Mutating an antibody Fv against a plasmid stabilization system protein

The starting design is an antibody Fv that sits with its three heavy-chain CDR loops against a plasmid stabilization system protein from Planctomycetota. All structures and binding effects described here are computed predictions rather than measurements.

Target: MDERPFWFHPDASAEVLVAHDRYGEVTFKLAERFQDELERSRQTITRGPQVWPEYLYGTQRYLLKGFPYFIVYRAVPDRIEIIAVAHERQRPGYWADRTVS

Starting design: VH: QVQLVQSGGGVVQPRRSLRLSCAASGFPFLVIDMHWVRQAPGKGLEWVAVISQDGVDKYYADSVKGRFTVSRDNSKNTLYLQMNSLRAEDTSVYYCARLLVVPGLSPKSRNAFDTWGQGTLVTVSS VL: QPVLTQPPSASGSPGQRVTISCSGSSSNIGSRAVNWYQQLPGTAPKLLIYSNNKRLSGVPDRFSGSKSGTSASLAISGLQSEDEAVYYCAAGDSSRPGSVVFGGGTKLTVL

Here is the predicted structure of the unmutated complex.
């Protein structure tokens, strides 16, 4: 089975932190649910990274359940690289410069 | 609230071992590189080690290479520092610190620590 | 021994401006961003300035940072008694991935 670790692009890390903190301003439990859904999504993608829909610039995307976010990623030999944790309302491909390096 | 809570310090004899723990809460630990920094009594700050978010990349100061090992358990939101072959000069307050991550920060600027643990004193004496 | 050079002490009177210097090399300050920390006695360091000149949220605007070549500077205007602390500069190092080098610290006394 695929056991590749996630690696978050620093701007994707920033997006996770911003989203988490915003939900925490509503309630502590909502922030916990966001973090739990992110972890569940990580496990699901790791199990079979190739099965999820193709997206822009050689990436794939995975929708978070119960939150208006999706994970933009690409699987490389050593890691599953998380390019963005994008809100559904953001413009498609705003993260494109993260795929160059 | 973002917190780093440290434990595992104490007094030990030279050439013995000690493991420090740093428990993170209030943020998604798995997305952030973590560091150890120490400060000898009455002295300045000295960087010790870094571990990448996925635990794959580890780097050490020359003063501790071969003796200290940094690790993390993302399922427990915990950072560790295993200190072997301790010497008197390792006596310090040890801090864990998280790397600052803000949108659009250039790679050359990803070297600041915005959250620090409370510090754990390690004393190495006979 | 600290890699970056800071004066060991500085002083000023309330309301004055004090500047703390930090000197490094091409592999650290010359190629990587400078950060500044404040440390009160018995406490962990607190980040003030990152990315050479950006204030962390909640840091008063009387703190400012700058960088030129292989040198950096922290300026504190409108000096207040609570500014009495030890100040450290820090930078990454292009020759050592992930590493951070610190200055020796400057003890600021408010007269």
């Amino acid at each position: 089975m695929d056991e590749r670790p996630f690696w978050f692009h620093p701007d994707a890390s920033a997006e996770v932190l911003v989203a988490h903190d915003r939900y925490g301003e509503v309630t502590f439990k909502l922030a916990e649910r966001f973090q739990d859904e992110l972890e569940r999504s990580r496990q699901t993608i790791t199990r079979g990274p190739q099965v999820w829909p193709e997206y822009l610039y050689g990436t794939q995307r995975y929708l978070l359940k119960g939150f208006p976010y999706f994970i933009v990623y690409r699987a490389v030999p050593d890691r599953i690289e998380i390019i963005a944790v994008a809100h559904e309302r953001q413009r498609p491909g705003y993260w494109a410069d993260r795929t160059v390096s | 609230q973002v917190q780093l809570v440290q434990s595992g310090g104490g007094v030990v004899q030279p050439r013995r071992s000690l493991r420090l723990s740093c428990a993170a809460s209030g943020f998604p630990f798995l997305v952030i590189d973590m560091h150890w920094v120490r400060q000898a009594p009455g002295k300045g700050l000295e960087w010790v080690a870094v571990i990448s978010q996925d635990g794959v990349d580890k780097y050490y100061a020359d003063s501790v290479k071969g003796r200290f090992t940094v690790s993390r358990d993302n399922s427990k939101n915990t950072l560790y520092l295993q200190m072997n072959s301790l010497r008197a000069e390792d006596t310090s307050v040890y801090y864990c610190a998280r790397l600052l991550v803000v949108p659009g920060l250039s790679p050359k600027s990803r070297n600041a620590f915005d959250t620090w643990g409370q510090g754990t004193l390690v004393t190495v004496s006979s | 021994q600290p890699v970056l050079t800071q004066p060991p002490s500085a002083s000023g009177s309330p309301g004055q401006r004090v500047t703390i210097s930090c000197s490094g090399s091409s592999s650290n300050i010359g190629s990587r961003a400078v950060n500044w920390y404040q440390q009160l006695p018995g406490t962990a360091p607190k980040l003030l300035i990152y990315s050479n000149n950006k204030r962390l949220s909640g840091v008063p605007d009387r703190f400012s940072g700058s960088k030129s070549g292989t040198s950096a500077s922290l300026a504190i205007s409108g000096l207040q008694s609570e500014d009495e602390a030890v100040y450290y500069c820090a930078a990454g190092d292009s020759s050592r991935p992930g590493s951070v080098v610190f200055g020796g610290g400057t003890k600021l006394t408010v007269l």

Numbering runs sequentially along each chain. In CDR-H1, heavy-chain Pro28, Val31 and Ile32 cover a helical patch around target Val16 and Leu17, while heavy-chain Leu30 rests on target Phe8. In CDR-H2, heavy-chain Gln53 hydrogen-bonds to a target strand, and heavy-chain Asp54 and Asp57 form salt bridges with target Arg79. CDR-H3 lies over target Pro10, Asp11, Ser13 and Ala14.

Round 1. Heavy-chain p.Pro103Tyr replaces a CDR-H3 proline that rests on target Ala14. The mutation is expected to help and becomes the baseline. The tyrosine lies against target Asp11, while heavy-chain Val101 trades target Pro10 for Leu17. The gain may come from the larger ring or from a shift in the loop.

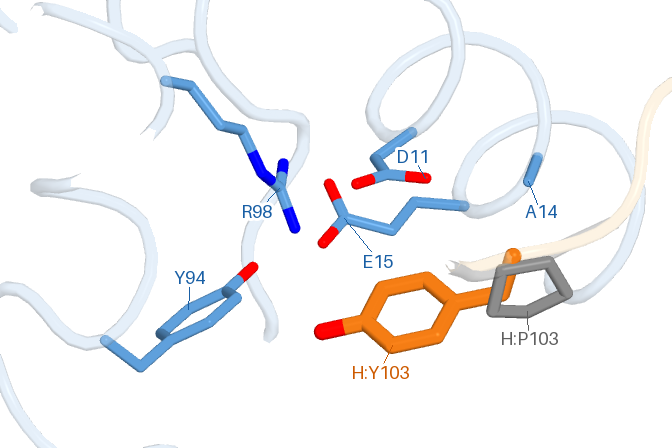
Heavy-chain p.Pro103Tyr near target Asp11, Ala14 and Glu15, with the old side chain gray, the new one orange and target residues blue. The close-ups each come from a single predicted structure, whose polar contacts are dashed; the description keeps to bonds found in a majority of the models.

Round 2. Heavy-chain p.Gly26Asn adds a side chain where CDR-H1 only grazes target His20. The prediction is essentially unchanged, and the baseline stays. Asparagine brushes target His20 and Phe28, probably too lightly to matter.

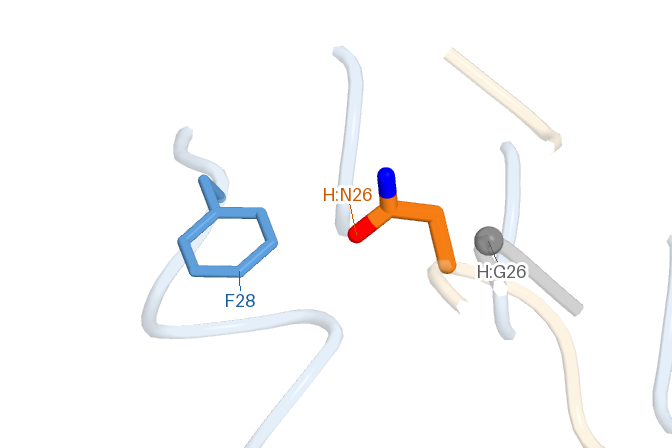
Heavy-chain p.Gly26Asn beside target Phe28.

Round 3. Heavy-chain p.Leu30Asn puts a polar amide in place of the leucine on target Phe8. It underperforms in silico and is dropped. Asparagine only skims target Phe8 and Glu39, and heavy-chain Val31 loses target Leu17. A short polar group likely covers the aromatic ring poorly.

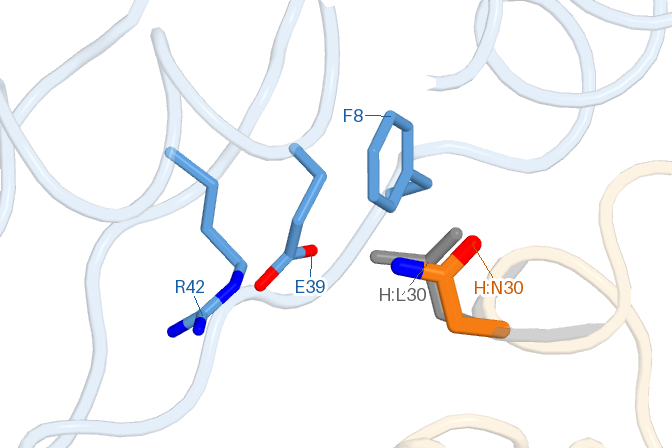
Heavy-chain p.Leu30Asn with target Phe8, Glu39 and Arg42.

Round 4. Heavy-chain p.Phe27Leu changes a CDR-H1 residue in faint contact with target Leu17, His20 and Gln35. This is expected to hurt, so phenylalanine stays. The leucine's backbone gains a hydrogen bond to target Gln35, which does not explain the setback. Perhaps the ring supports the loop's shape.

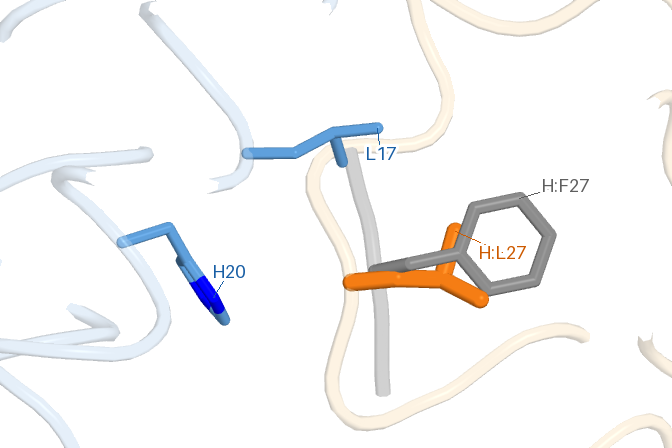
Heavy-chain p.Phe27Leu near target Leu17 and His20.

Round 5. Heavy-chain p.Val102Ile enlarges a CDR-H3 residue that just reaches target Asp11 and Ala14. The variant comes out about level with the baseline and is not kept. Isoleucine makes the same glancing contacts, so its extra carbon seems to find nothing to fill.

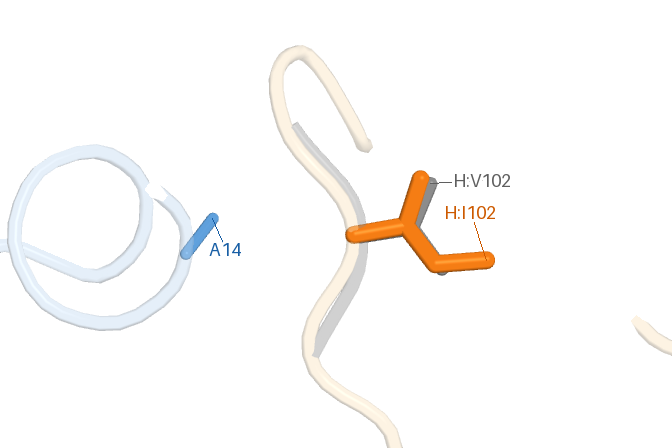
Heavy-chain p.Val102Ile beside target Ala14.

Round 6. Heavy-chain p.Pro28Asn replaces the ring seated on target Val16, Leu17 and His20. It underperforms by a wide margin in silico and is discarded. Asparagine meets target Val16 and Gln35, while heavy-chain Gln53 loses target Trp7 and heavy-chain Val101 loses target Leu17. Proline is both nonpolar and rigid, and losses in the other loops suggest that it helps seat the whole binder.

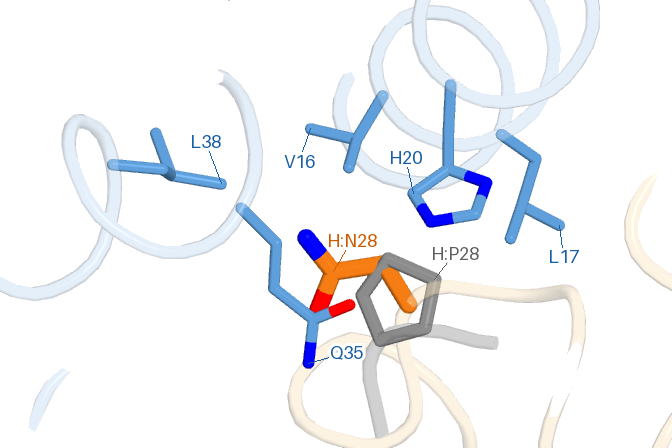
Heavy-chain p.Pro28Asn among target Val16, Leu17, His20 and Gln35.

Round 7. Heavy-chain p.Tyr103Phe removes the hydroxyl from the ring lying on target Asp11. The predicted effect is neutral, and tyrosine remains. Phenylalanine keeps the same contact, suggesting that the hydroxyl adds little.

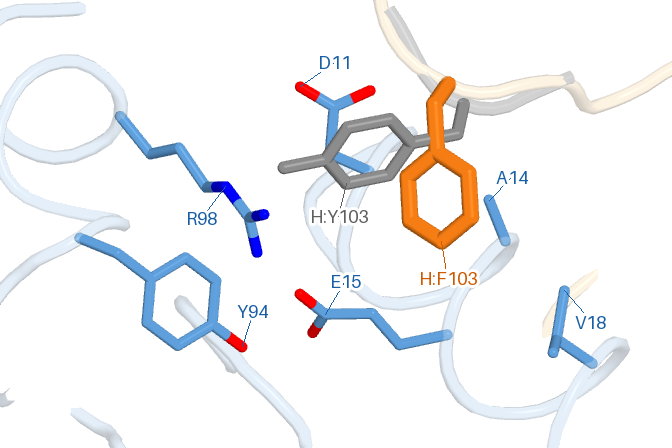
Heavy-chain p.Tyr103Phe with target Asp11, Ala14, Glu15 and Val18.

Round 8. Heavy-chain p.Ile32Arg + p.Val101Phe alters two residues that share target Leu17, the valine also covering target Ser13 and Ala14. The pair is expected to hurt badly and is rejected. The complex can no longer be modelled with confidence, so there are no new contacts to interpret. A charge beside a nonpolar patch or a bulky ring in a tight space could be responsible, but neither is tested alone.

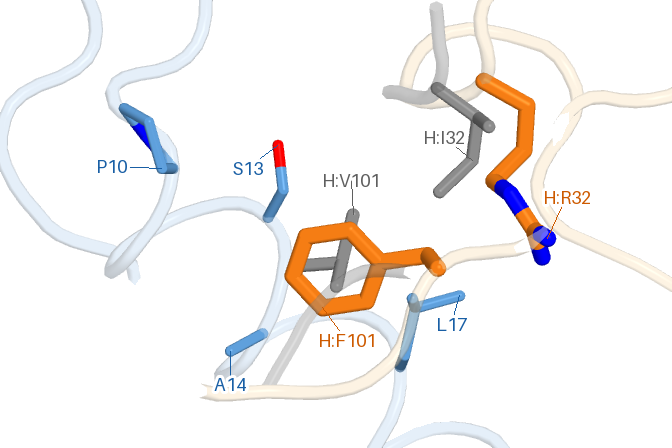
Heavy-chain p.Ile32Arg + p.Val101Phe with target Pro10, Ser13, Ala14 and Leu17.

Round 9. Heavy-chain p.Val31Ser changes a residue that nestles among target Phe8, Ser13, Val16 and Leu17 and hydrogen-bonds through its backbone to that serine. In silico it underperforms, and valine is retained. The new residue keeps the hydrogen bond but loses target Val16 and Leu17, so valine's nonpolar branches probably matter.

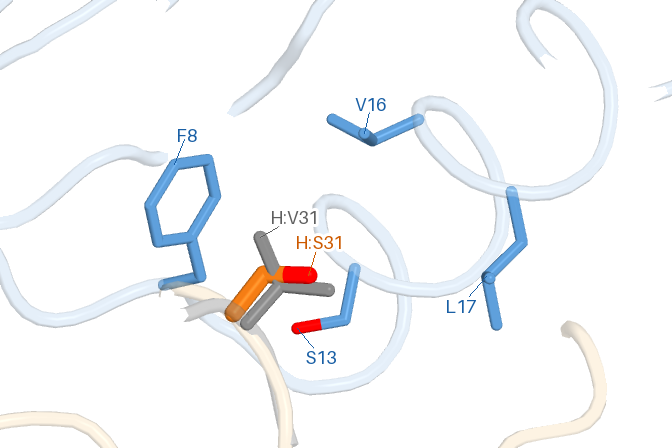
Heavy-chain p.Val31Ser among target Phe8, Ser13, Val16 and Leu17.

Round 10. Heavy-chain p.Gln53Asn shortens the amide that lies on target Trp7 and Phe8 and hydrogen-bonds to the latter's backbone. It outperforms the baseline in silico and is carried forward alongside heavy-chain Tyr103. Asparagine keeps both interactions with target Phe8, and heavy-chain Asp54 takes over target Trp7. Heavy-chain Val56 and Asp57 pick up a contact and a salt bridge, respectively, with target Arg79, though heavy-chain Val101 loses target Leu17. The shorter side chain may draw CDR-H2 closer to the target's strands.

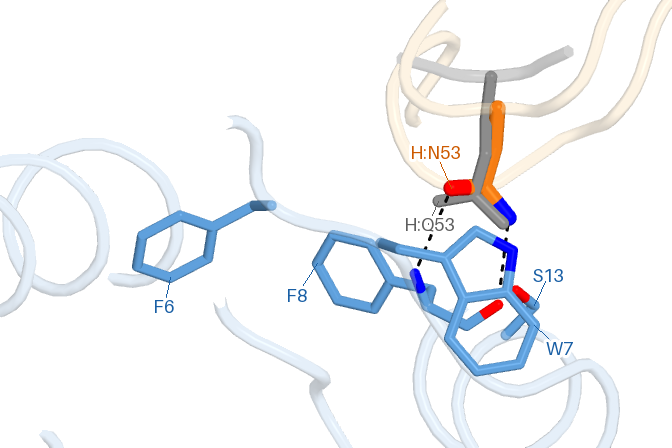
Heavy-chain p.Gln53Asn beside target Phe6, Trp7, Phe8 and Ser13.

Round 11. Heavy-chain p.Pro28Ala + p.Leu105Ile changes the proline on target Val16, Leu17, His20 and Gln35, and a CDR-H3 leucine that grazes target Asp11. Together they are expected to hurt, and neither is kept. Alanine only brushes the proline's partners, isoleucine stays peripheral, and heavy-chain Val56 loses target Arg79. The missing ring is a plausible cause, although the pairing leaves that open.

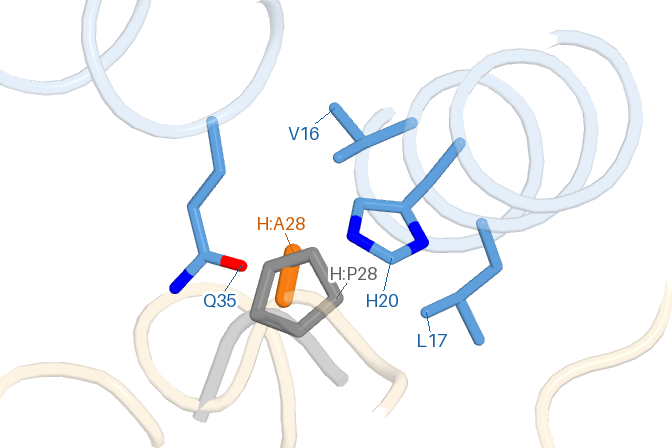
Heavy-chain p.Pro28Ala with target Val16, Leu17, His20 and Gln35.

Round 12. Heavy-chain p.Asp54Asn neutralizes a residue that touches target Pro5 and Trp7 and pairs with target Arg79. The variant underperforms in silico, leaving the baseline in place. Asparagine moves to target Phe6 and hydrogen-bonds to its backbone, while heavy-chain Asn53 lets go of target Phe8 and heavy-chain Val56 of target Arg79. Without the salt bridge, the loop appears to slip.

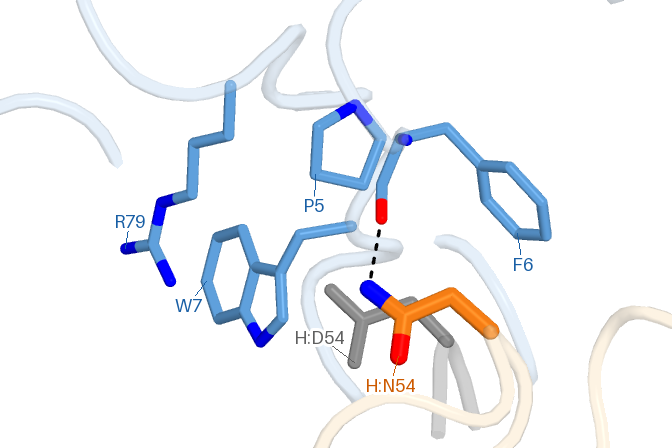
Heavy-chain p.Asp54Asn near target Pro5, Phe6, Trp7 and Arg79.

Round 13. Heavy-chain p.Leu30Ala + p.Arg110Tyr replaces the leucine on target Phe8 and the CDR-H3 arginine on target Pro10. This combination is expected to hurt and is set aside. Alanine hardly reaches target Phe8, and tyrosine finds no lasting partner. Heavy-chain Val56 also loses target Pro5 and Arg79, and heavy-chain Asp57 its salt bridge. Either mutation could account for the result.

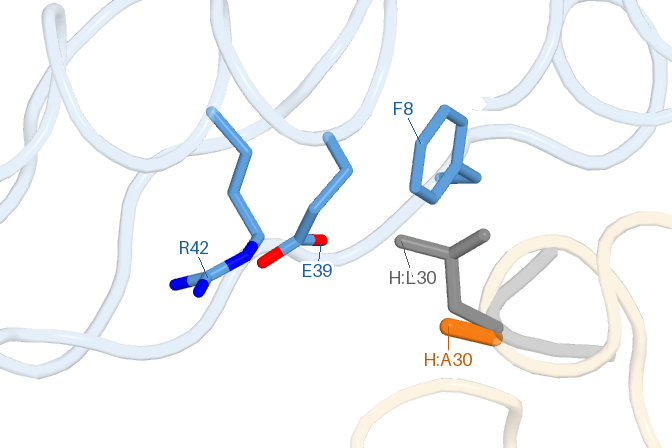
Heavy-chain p.Leu30Ala with target Phe8, Glu39 and Arg42.

Round 14. Heavy-chain p.Pro28Ser + p.Gly104Asn changes the proline on the helical patch and a glycine whose backbone hydrogen-bonds to target Asp11. The baseline stands, as the pair underperforms in silico. Asparagine preserves that bond, but serine only skims target Val16, Leu17, His20 and Gln35, and heavy-chain Val56 loses target Arg79. This resembles the other proline replacements, though a cost from losing glycine cannot be excluded.

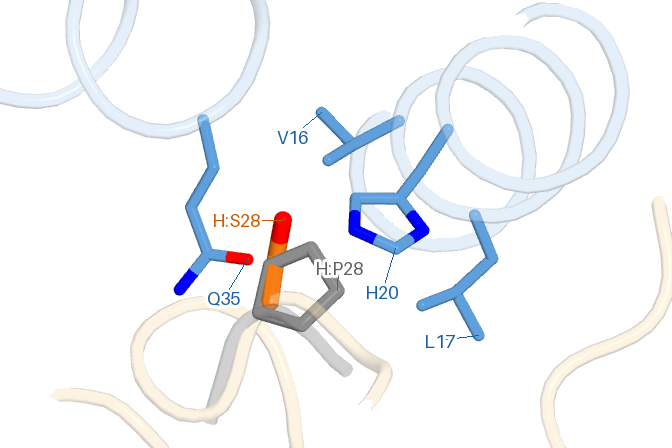
Heavy-chain p.Pro28Ser among target Val16, Leu17, His20 and Gln35.

Round 15. Heavy-chain p.Val56Thr + p.Asp57Val alters the valine on target Pro5 and Arg79 and the aspartate paired with that arginine. The mutations are expected to hurt and are not adopted. Threonine retains only target Pro5, the new valine has no consistent contact, and heavy-chain Asp54 loses its salt bridge too. Releasing target Arg79 probably outweighs the new contacts of heavy-chain Asp54 with target Phe6 and heavy-chain Tyr103 with target Ala14.

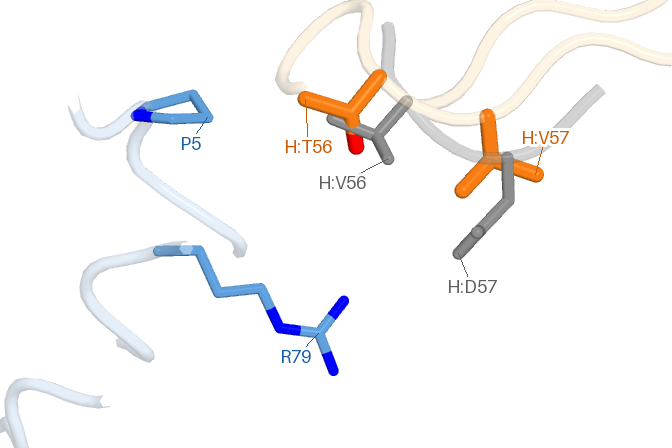
Heavy-chain p.Val56Thr + p.Asp57Val beside target Pro5 and Arg79.

Round 16. Heavy-chain p.Leu30Arg + p.Tyr103Pro replaces the leucine on target Phe8 and restores proline where tyrosine now touches target Asp11 and Glu15. The pair outperforms in silico and becomes the baseline. Arginine still covers target Phe8 and adds a salt bridge to target Glu39, despite lying against the like-charged target Arg42. Proline meets target Ala14 and Val18, heavy-chain Val101 regains target Leu17, and heavy-chain Val56 loses target Arg79. Arginine's long stem may stand in for leucine while its tip reaches the acid, but neither mutation can be credited alone.

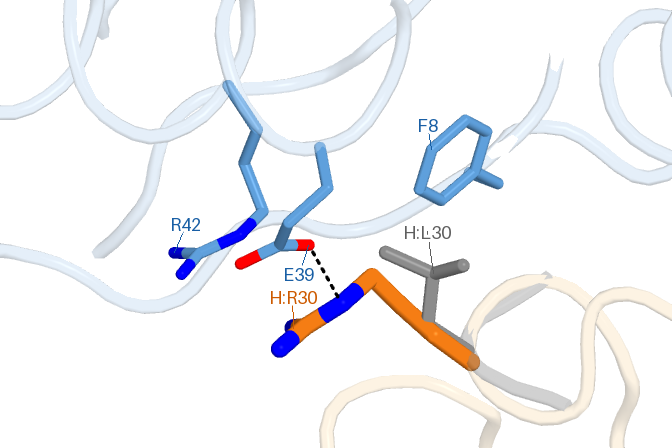
Heavy-chain p.Leu30Arg with target Phe8, Glu39 and Arg42.

The best design overall is this last baseline, which differs from the start by heavy-chain p.Leu30Arg + p.Gln53Asn. It far outperforms the starting design in silico, and its interface is predicted with confidence.

Final design: VH: QVQLVQSGGGVVQPRRSLRLSCAASGFPFRVIDMHWVRQAPGKGLEWVAVISNDGVDKYYADSVKGRFTVSRDNSKNTLYLQMNSLRAEDTSVYYCARLLVVPGLSPKSRNAFDTWGQGTLVTVSS VL: QPVLTQPPSASGSPGQRVTISCSGSSSNIGSRAVNWYQQLPGTAPKLLIYSNNKRLSGVPDRFSGSKSGTSASLAISGLQSEDEAVYYCAAGDSSRPGSVVFGGGTKLTVL

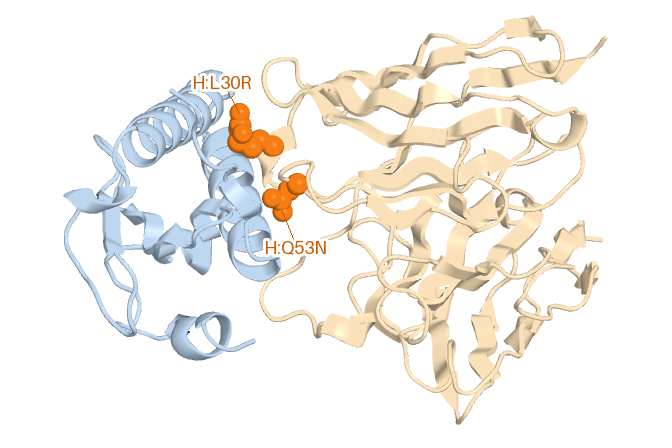
The whole final complex, with the target pale blue, the binder pale orange and the side chains that differ from the start as orange spheres.

The predictions favor compact, nonpolar side chains over the target helix from Ser13 to His20, supplied by heavy-chain Pro28, Val31, Ile32 and Val101. At heavy-chain position 30 they favor enough length to cover target Phe8, with arginine also reaching target Glu39. Along the target's strands, they prefer a short amide at heavy-chain position 53 and acids at 54 and probably 57, although the salt bridges to target Arg79 are not among the final model's steady contacts. Heavy-chain position 103 accepts proline or an aromatic ring, and the modest changes at 26 and 102 make little difference.

The same predictions argue against replacing heavy-chain Pro28, swapping heavy-chain Phe27 for leucine, putting small polar residues at heavy-chain positions 30 or 31, neutralizing the CDR-H2 acids, or bringing charge and bulk together beside target Leu17.